A binder to this site on the molybdopterin synthase sulfur carrier subunit from Actinomycetota must cover a largely helical surface on which nonpolar side chains lie among carboxylates and exposed backbone groups. The binder here is an antibody Fv, numbered sequentially along each chain. All structures and effects on binding are computational estimates, not measurements.

Target: MQISYYAGAADAAGLETEQLDADQLTVTELIGMLGTLHDGLAPVLTRCSLLVDGQRVDDPEELISAGSRIDVLPPFAGG

Starting Fv, the first lead: VH: QVQLKQSGPGLVQPGGSLSITCTVSGFSLTNYMIHWVRQSPGKGLEWLGVILQGGDTKYNTPFTSRLSINKDNSKSQVFFKMNSLQSNDTAIYYCARDARPYVPVAEYWGQGTLVTVSA VL: DIQMTQSPVILSVSPGERVSFSCRASQSVLEVLHWYQQRTNGSPRLLIKYASTLVSGIPSRFSGSGSGTDFTLSINSVESEDIADYYCQQTLYIPFTFGAGTKLELK

Structure prediction before any mutation:
């Protein structure tokens, strides 16, 4: 899966994009994985929105396909 | 079939060094991270660090100056080394593998290695 | 570091009773919270991952709930084999911290 980080999330991750060779994950599993890979990212992730193939996902148990494109978006405009 | 076998118990003098080998079977170290956790009367269960699939490591902050985790993928071995041990480092030390690649949820655990730092 | 506070320290129950274990995080860990069982002389055994997902091979009498800072492990009918210590762990923030544990014993 390919992950793109925007604004404060990119600053916290230390990069703008990365490719991860991971199997199908739930939203929660993805969050835990990203926090492990990027120490500073975990606090920011608690406030971010996730887009999976352009669609916002909020359900922690929703499945994300291995080939998906993930966008990590911090809160828009002041918050 | 997934197994993590740790080298046997150690007796360490104050100021001494600890080395534990975790030998794994049923999976490849190129596909899974290996965590190290210890259990002591004073601090209970304490996560020490992890070695990632690519060989990068993350350590719990108090241990960064004296802990080194390395591995040999071809031998299926993970090496835990800690220096400058004191009496409060007396604990059972575990290696553990995650349930799934990259997802930090330790499901498979070694049998533990009792390490005693003599007073 | 995230502090994980477990309560009570000891639970004493009769076989067949329902029991609940509490775990509280010092700040939100979302659902990135796991429960372990440890029997005397044993290694930790993963029971529940991500707050509520039962691990394959774990009896269905175990369940987990919660999100954010407050989490609960439940056994709906305690059996003698459930005598053990129970620990929660968060794995959102490095270092991945454990609670101090709750001991389950039978009356």
């Amino acid at each position: 899966m390919q992950i793109s980080y925007y604004a404060g999330a990119a600053d916290a991750a230390g990069l703008e994009t990365e490719q991860l060779d991971a199997d199908q994950l739930t939203v929660t599993e993805l969050i835990g994985m990203l926090g492990t890979l990027h120490d500073g990212l975990a606090p920011v992730l608690t406030r971010c929105s996730l887009l999976v193939d352009g669609q916002r996902v909020d359900d922690p148990e929703e499945l994300i396909s291995a080939g998906s494109r993930i966008d990590v978006l911090p809160p828009f405009a002041g918050g | 079939q997934v197994q993590l076998k740790q080298s046997g118990p150690g007796l360490v003098q104050p100021g001494g060094s600890l080395s534990i080998t975790c030998t794994v079977s049923g999976f490849s170290l190129t596909n899974y991270m290996i965590h190290w956790v210890r259990q002591s009367p004073g601090k209970g269960l304490e996560w020490l660090g992890v070695i990632l699939q690519g060989g990068d490591t993350k350590y719990n902050t108090p241990f960064t100056s004296r802990l080194s985790i390395n591995k040999d993928n071809s031998k299926s071995q993970v090496f835990f080394k800690m220096n400058s041990l004191q009496s409060n480092d007396t604990a059972i030390y575990y290696c553990a593998r995650d349930a799934r690649p990259y997802v930090p949820v330790a499901e498979y655990w070694g049998q533990g290695t009792l390490v005693t730092v003599s007073a | 570091d995230i502090q994980m506070t477990q309560s009570p320290v000891i639970l004493s129950v009769s076989p067949g009773e329902r029991v609940s274990f509490s775990c509280r995080a010092s700040q939100s860990v979302l659902e990135v919270l796991h429960w372990y069982q440890q029997r005397t002389n044993g290694s930790p055994r993963l029971l529940i991952k991500y707050a509520s997902t039962l691990v394959s091979g774990i009896p269905s009498r175990f369940s987990g709930s919660g999100s954010g800072t407050d989490f609960t492990l439940s056994i709906n009918s305690v059996e003698s084999e459930d005598i053990a210590d129970y620990y929660c762990q968060q794995t959102l923030y490095i270092p991945f911290t454990f609670g101090a544990g709750t001991k389950l014993e039978l009356k």

## Variant 1

Light Glu31Trp replaces a CDR-L1 residue resting against target Pro60. Our calculations indicate that it disfavors complex formation. The variant cannot be placed reliably, so contacts offer no explanation, although the indole may be too bulky.

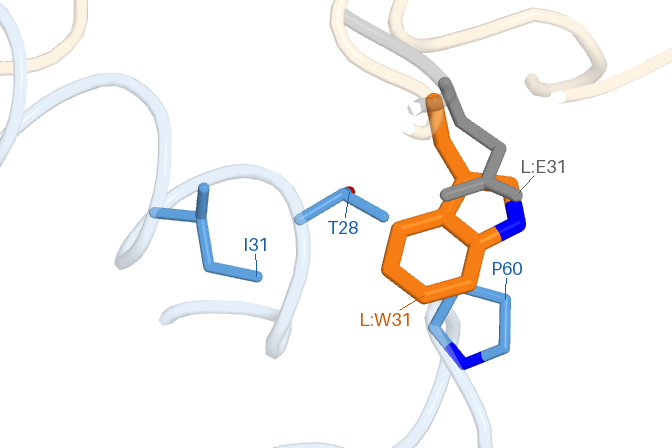
Light Glu31Trp with target Thr28, Ile31 and Pro60 (old side chain gray, new orange, target blue). Throughout, dashed lines are the polar contacts of just the one model drawn; the discussion ignores those that don't recur across predictions.

## Variant 2

In heavy Arg100Tyr/light Lys49Asn, the CDR-H3 arginine being replaced forms a salt bridge with target Glu29 and hydrogen-bonds to the Gln24 backbone; the framework lysine only grazes Glu29. The predicted interaction suffers greatly. No dependable pose emerges. Removing both positive charges near Glu29 is a plausible cause.

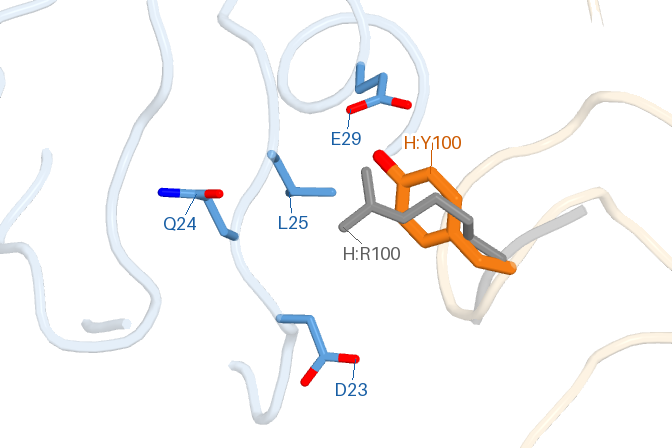
Heavy Arg100Tyr, overlaid on the earlier pose, with target Asp23, Gln24, Leu25 and Glu29.

## Variant 3

Light Ser52Glu/Tyr93Asn/Phe96Tyr alters a serine brushing target Glu61 and CDR-L3 rings lying against target Ala42 and Pro43 (Tyr93) and Thr36 (Phe96). The variant is predicted to bind much more loosely. Its placement is uncertain; charge repulsion, lost ring surface or the added hydroxyl could each contribute.

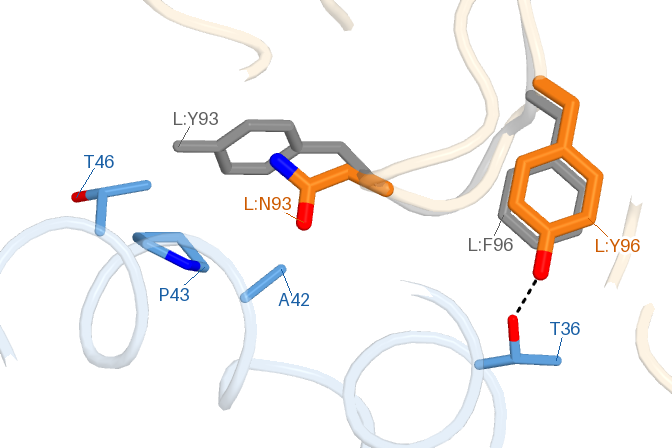
Light Tyr93Asn/Phe96Tyr with target Thr36, Ala42, Pro43 and Thr46.

## Variant 4

Light Ser52Ala/Phe96Leu again changes the residues beside target Glu61 and Thr36, respectively. Calculations indicate that the pair strongly disfavors complex formation. No reliable pose results. Because the serine's contact is marginal, the lost ring is the likelier, though unproven, cause.

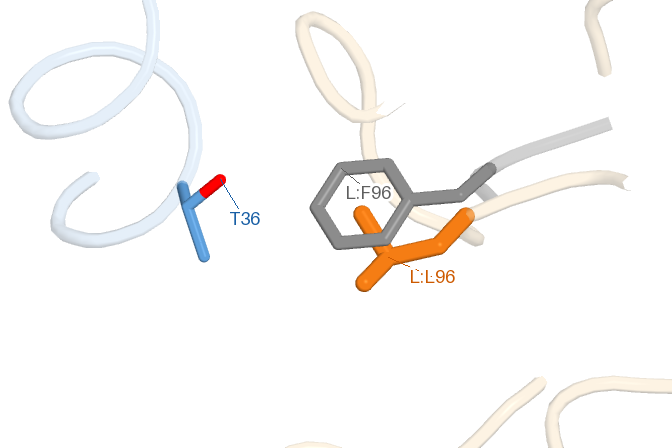
Light Phe96Leu with target Thr36.

## Variant 5

Light Tyr50Val removes a CDR-L2 ring lying across target Thr28 and Glu29. The modelled interaction suffers severely. The pose is undetermined, but valine is probably too short to cover this stretch of helix.

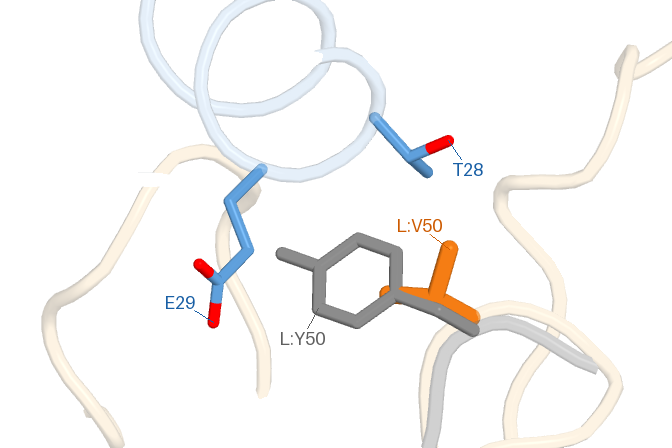
Light Tyr50Val, overlaid on the earlier pose, with target Thr28 and Glu29.

## Variant 6

Heavy Pro104Val changes a CDR-H3 residue seated against target Gly32. The variant is predicted to bind much more tightly and becomes the current lead. Valine contacts target Met33 and Thr36, suggesting that its branched side chain, or a loop freed from proline's constraint, fits the helix better.

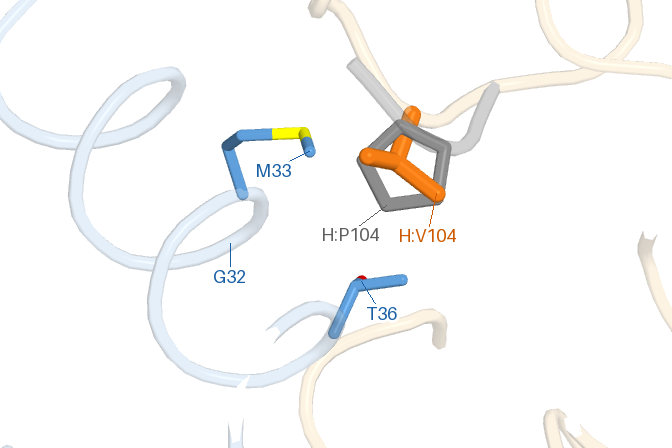
Heavy Pro104Val with target Gly32, Met33 and Thr36.

## Variant 7

Heavy Lys58Leu/light Tyr50Trp replaces the ring over target Thr28 and Glu29, along with a CDR-H2 lysine that pairs with target Asp39 and hydrogen-bonds to the Leu37 backbone. Calculations indicate that this strongly disfavors complex formation. The Fv adopts a different pose, with the leucine against target Phe76 and the tryptophan lacking a stable partner. Lost polar anchoring, added bulk or both may be responsible.

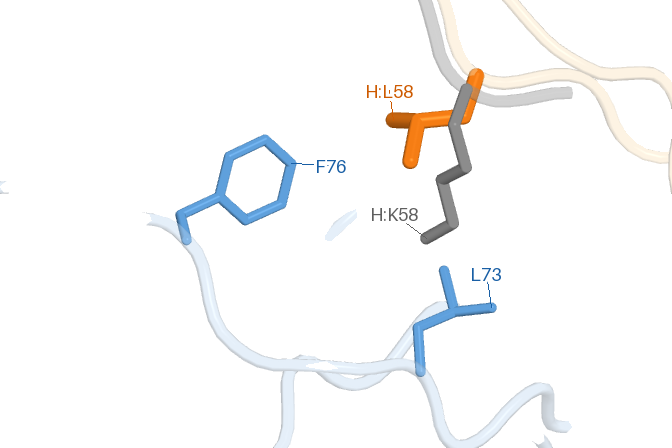
Heavy Lys58Leu with target Leu73 and Phe76, the old binder overlaid on the new pose.

## Variant 8

Heavy Val104Thr puts a hydroxyl in place of a methyl on the residue touching target Met33 and Thr36. The predicted interaction is essentially unaffected, and valine stays. Threonine retains contact with Thr36 and hydrogen-bonds to it, perhaps offsetting the lost Met33 contact.

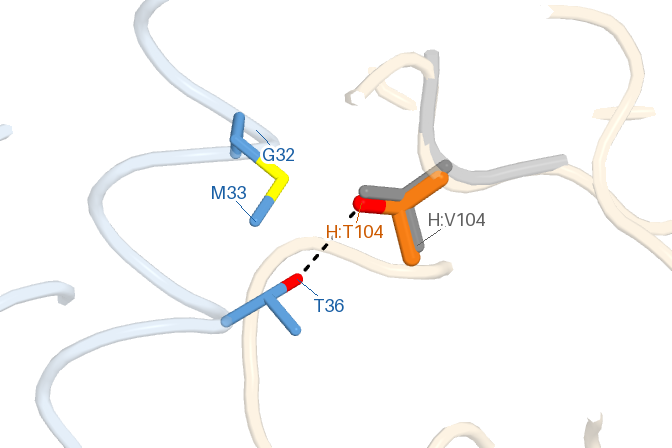
Heavy Val104Thr with target Gly32, Met33 and Thr36.

## Variant 9

In heavy Thr57Val/Tyr102Phe/light Glu31Tyr, the threonine has no persistent target partner, the CDR-H3 tyrosine covers target Leu20, Asp21, Ala22 and Met33, and the glutamate meets Pro60. The variant is predicted to bind more tightly, and all three mutations enter the current lead. Their partners are unchanged. Phenylalanine may suit its largely nonpolar patch, and tyrosine, smaller than tryptophan, may fit against Pro60, but neither effect is isolated.

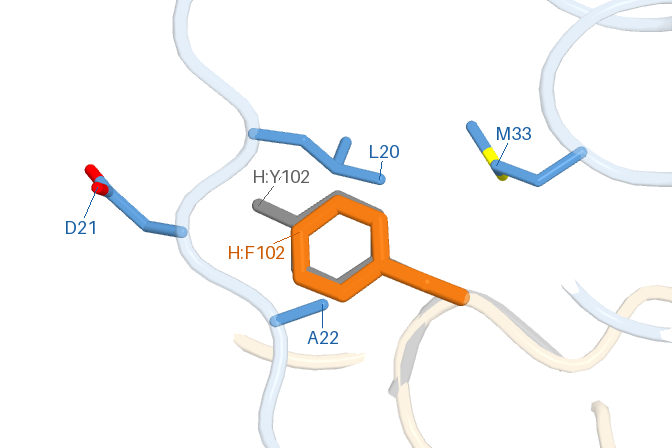
Heavy Tyr102Phe with target Leu20, Asp21, Ala22 and Met33.

## Variant 10

Heavy Asp56Glu/light Tyr93Phe alters an aspartate without lasting target contact and the ring against target Ala42 and Pro43. Calculations indicate that the pair favors complex formation, and both are carried forward. The phenylalanine also reaches target Thr46, and light Leu92 gains target Ile31, while the glutamate stays unengaged. Losing the hydroxyl may let CDR-L3 settle closer.

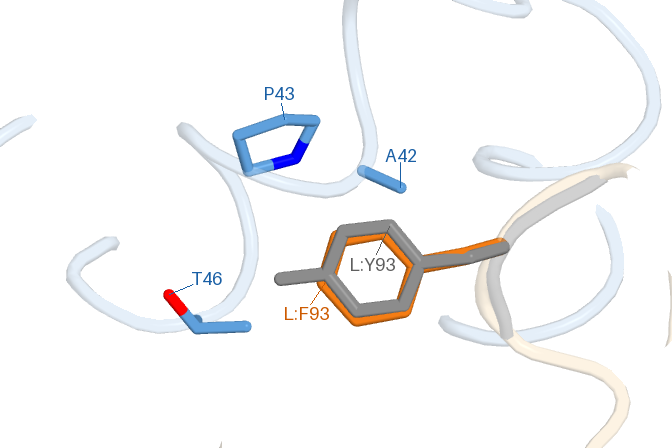
Light Tyr93Phe with target Ala42, Pro43 and Thr46.

## Variant 11

Light Leu30Pro/Phe93Asn replaces a leucine touching target Ile31 and Thr46 and the ring spanning Ala42, Pro43 and Thr46. The computed interaction suffers greatly. Proline keeps only Thr46, asparagine keeps only Ala42, and light Leu92 loses target Ile31. Reduced nonpolar coverage probably explains the decline.

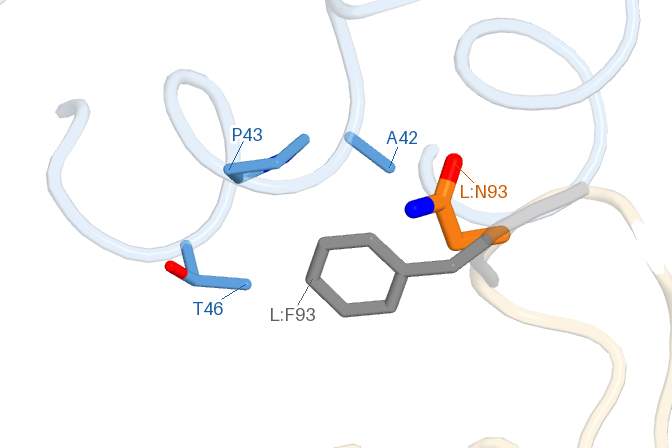
Light Phe93Asn with target Ala42, Pro43 and Thr46.

## Variant 12

Heavy Phe102Tyr/light Leu30Ile/Phe93Tyr restores hydroxyls to the rings at the target's Leu20 and Ala42 patches and reshapes the leucine touching Ile31 and Thr46. The variant is predicted to bind more loosely than the current lead. Heavy Tyr102 keeps its partners, but light Ile30 loses target Ile31 and light Tyr93 loses Thr46, suggesting a poorer light-chain fit.

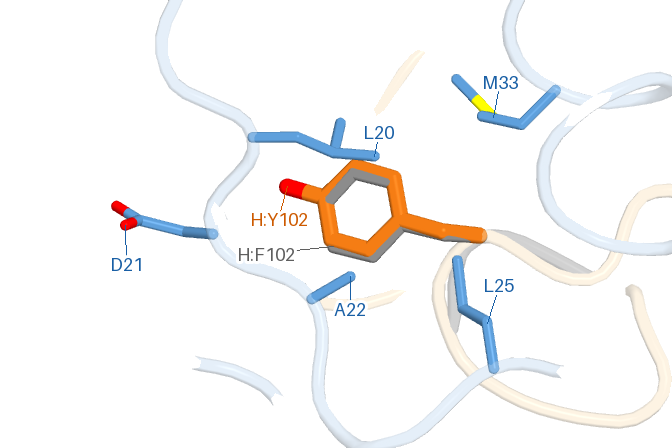
Heavy Phe102Tyr with target Leu20, Asp21, Ala22, Leu25 and Met33.

## Variant 13

Heavy Leu52Met/light Tyr50His changes a CDR-H2 leucine skimming target Leu37 and the ring over Thr28 and Glu29. Calculations indicate that the pair is roughly neutral toward complex formation, and neither is kept. Methionine lightly touches target Met33, Thr36 and Leu37, while histidine preserves tyrosine's contacts. A modest flat ring may suffice there.

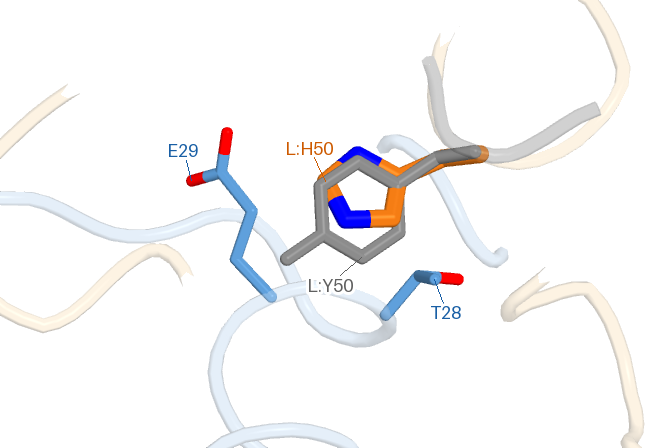
Light Tyr50His with target Thr28 and Glu29.

## Variant 14

Light Leu92Ile moves the branch point of a side chain lodged against target Ile31 and Ala42. The predicted interaction suffers. Isoleucine makes only glancing contact with target Ile31, Gly35, Ala42 and Thr46, so shape appears to matter beyond hydrophobicity.

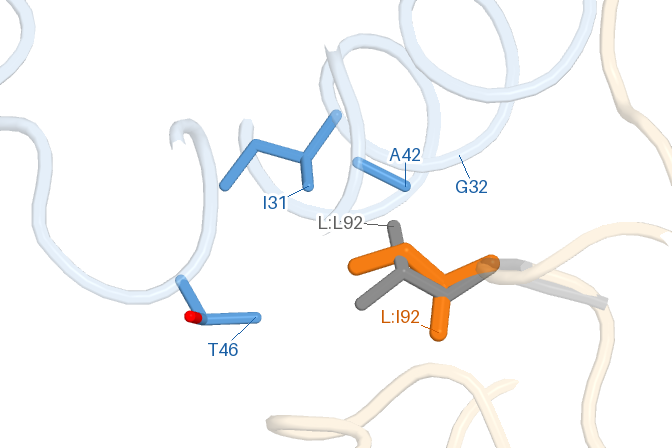
Light Leu92Ile with target Ile31, Gly32, Ala42 and Thr46.

## Variant 15

Heavy Leu52Tyr/light Phe93Tyr enlarges the residue skimming target Leu37 and adds a hydroxyl to the ring on Ala42, Pro43 and Thr46. The variant is predicted to bind much more loosely. Heavy Tyr52 contacts target Thr36 and hydrogen-bonds to its backbone, light Val32 gains target Gly32, and light Ser52 hydrogen-bonds to Glu61. However, light Tyr93 loses Thr46, and heavy Met33 loses target Met33. These losses may outweigh the gains, though contacts alone hardly explain so large a decline.

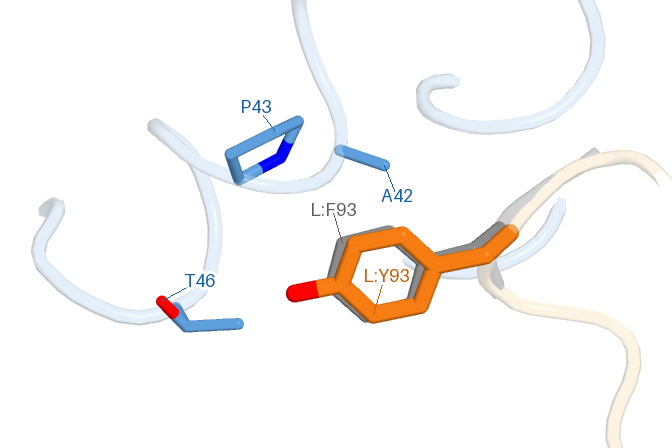
Light Phe93Tyr with target Ala42, Pro43 and Thr46.

## Variant 16

Heavy Phe102Lys/light Val32Thr/Phe96Thr replaces the ring on the target's Leu20 patch, a valine grazing Thr28 and Gly32, and the ring against Thr36. Calculations indicate that this strongly disfavors complex formation. Lysine hydrogen-bonds to the target Asp21 backbone and retains Ala22 and Met33 but loses Leu20. Light Thr32 remains marginal, and light Thr96 disengages. The hydrogen bond probably cannot repay the lost aromatic surface.

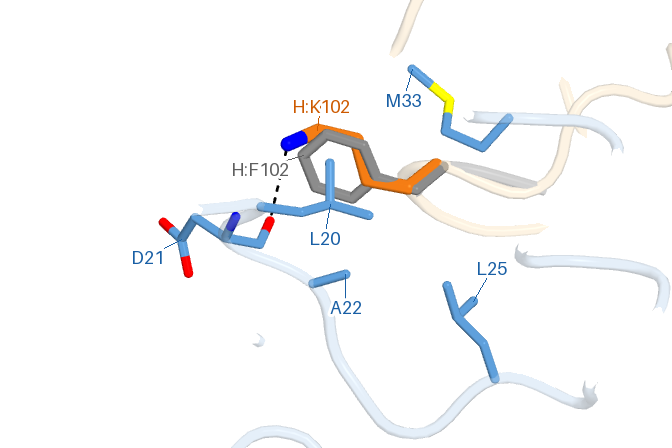
Heavy Phe102Lys with target Leu20, Asp21, Ala22, Leu25 and Met33.

## Preferences of the site

The best design is variant 10, carrying heavy Asp56Glu/Thr57Val/Tyr102Phe/Pro104Val and light Glu31Tyr/Tyr93Phe. Its interface is modelled with confidence, and its predicted binding far exceeds that of the starting Fv.

Final Fv: VH: QVQLKQSGPGLVQPGGSLSITCTVSGFSLTNYMIHWVRQSPGKGLEWLGVILQGGEVKYNTPFTSRLSINKDNSKSQVFFKMNSLQSNDTAIYYCARDARPFVVVAEYWGQGTLVTVSA VL: DIQMTQSPVILSVSPGERVSFSCRASQSVLYVLHWYQQRTNGSPRLLIKYASTLVSGIPSRFSGSGSGTDFTLSINSVESEDIADYYCQQTLFIPFTFGAGTKLELK

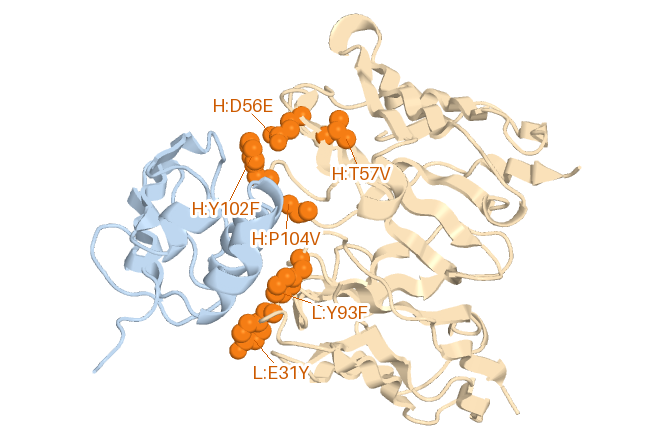
The final complex, with target pale blue, binder pale orange and mutated side chains as orange spheres.

The predictions favor broad nonpolar coverage supported by positive charges, although many preferences rest on combined mutations. Heavy Arg100 and Lys58 pair with target Glu29 and Asp39. Against the helix bearing target Met33 and Thr36, heavy position 104 does better with valine or threonine than with proline. Phenylalanine suits heavy 102 over target Leu20 and Met33, light 93 over Ala42, Pro43 and Thr46, and light 96 against Thr36. Leucines at light 30 and 92 reach target Ile31. Tyrosine, or apparently histidine, serves at light 50 over target Thr28 and Glu29, and tyrosine is accommodated at light 31 against Pro60.

The predictions argue against removing the salt bridges, replacing interface rings with nonaromatic side chains, placing tryptophan at light 31 or 50, and swapping leucine for isoleucine at light 92. New hydrogen bonds bring no predicted gain in variants that also give up nonpolar contact.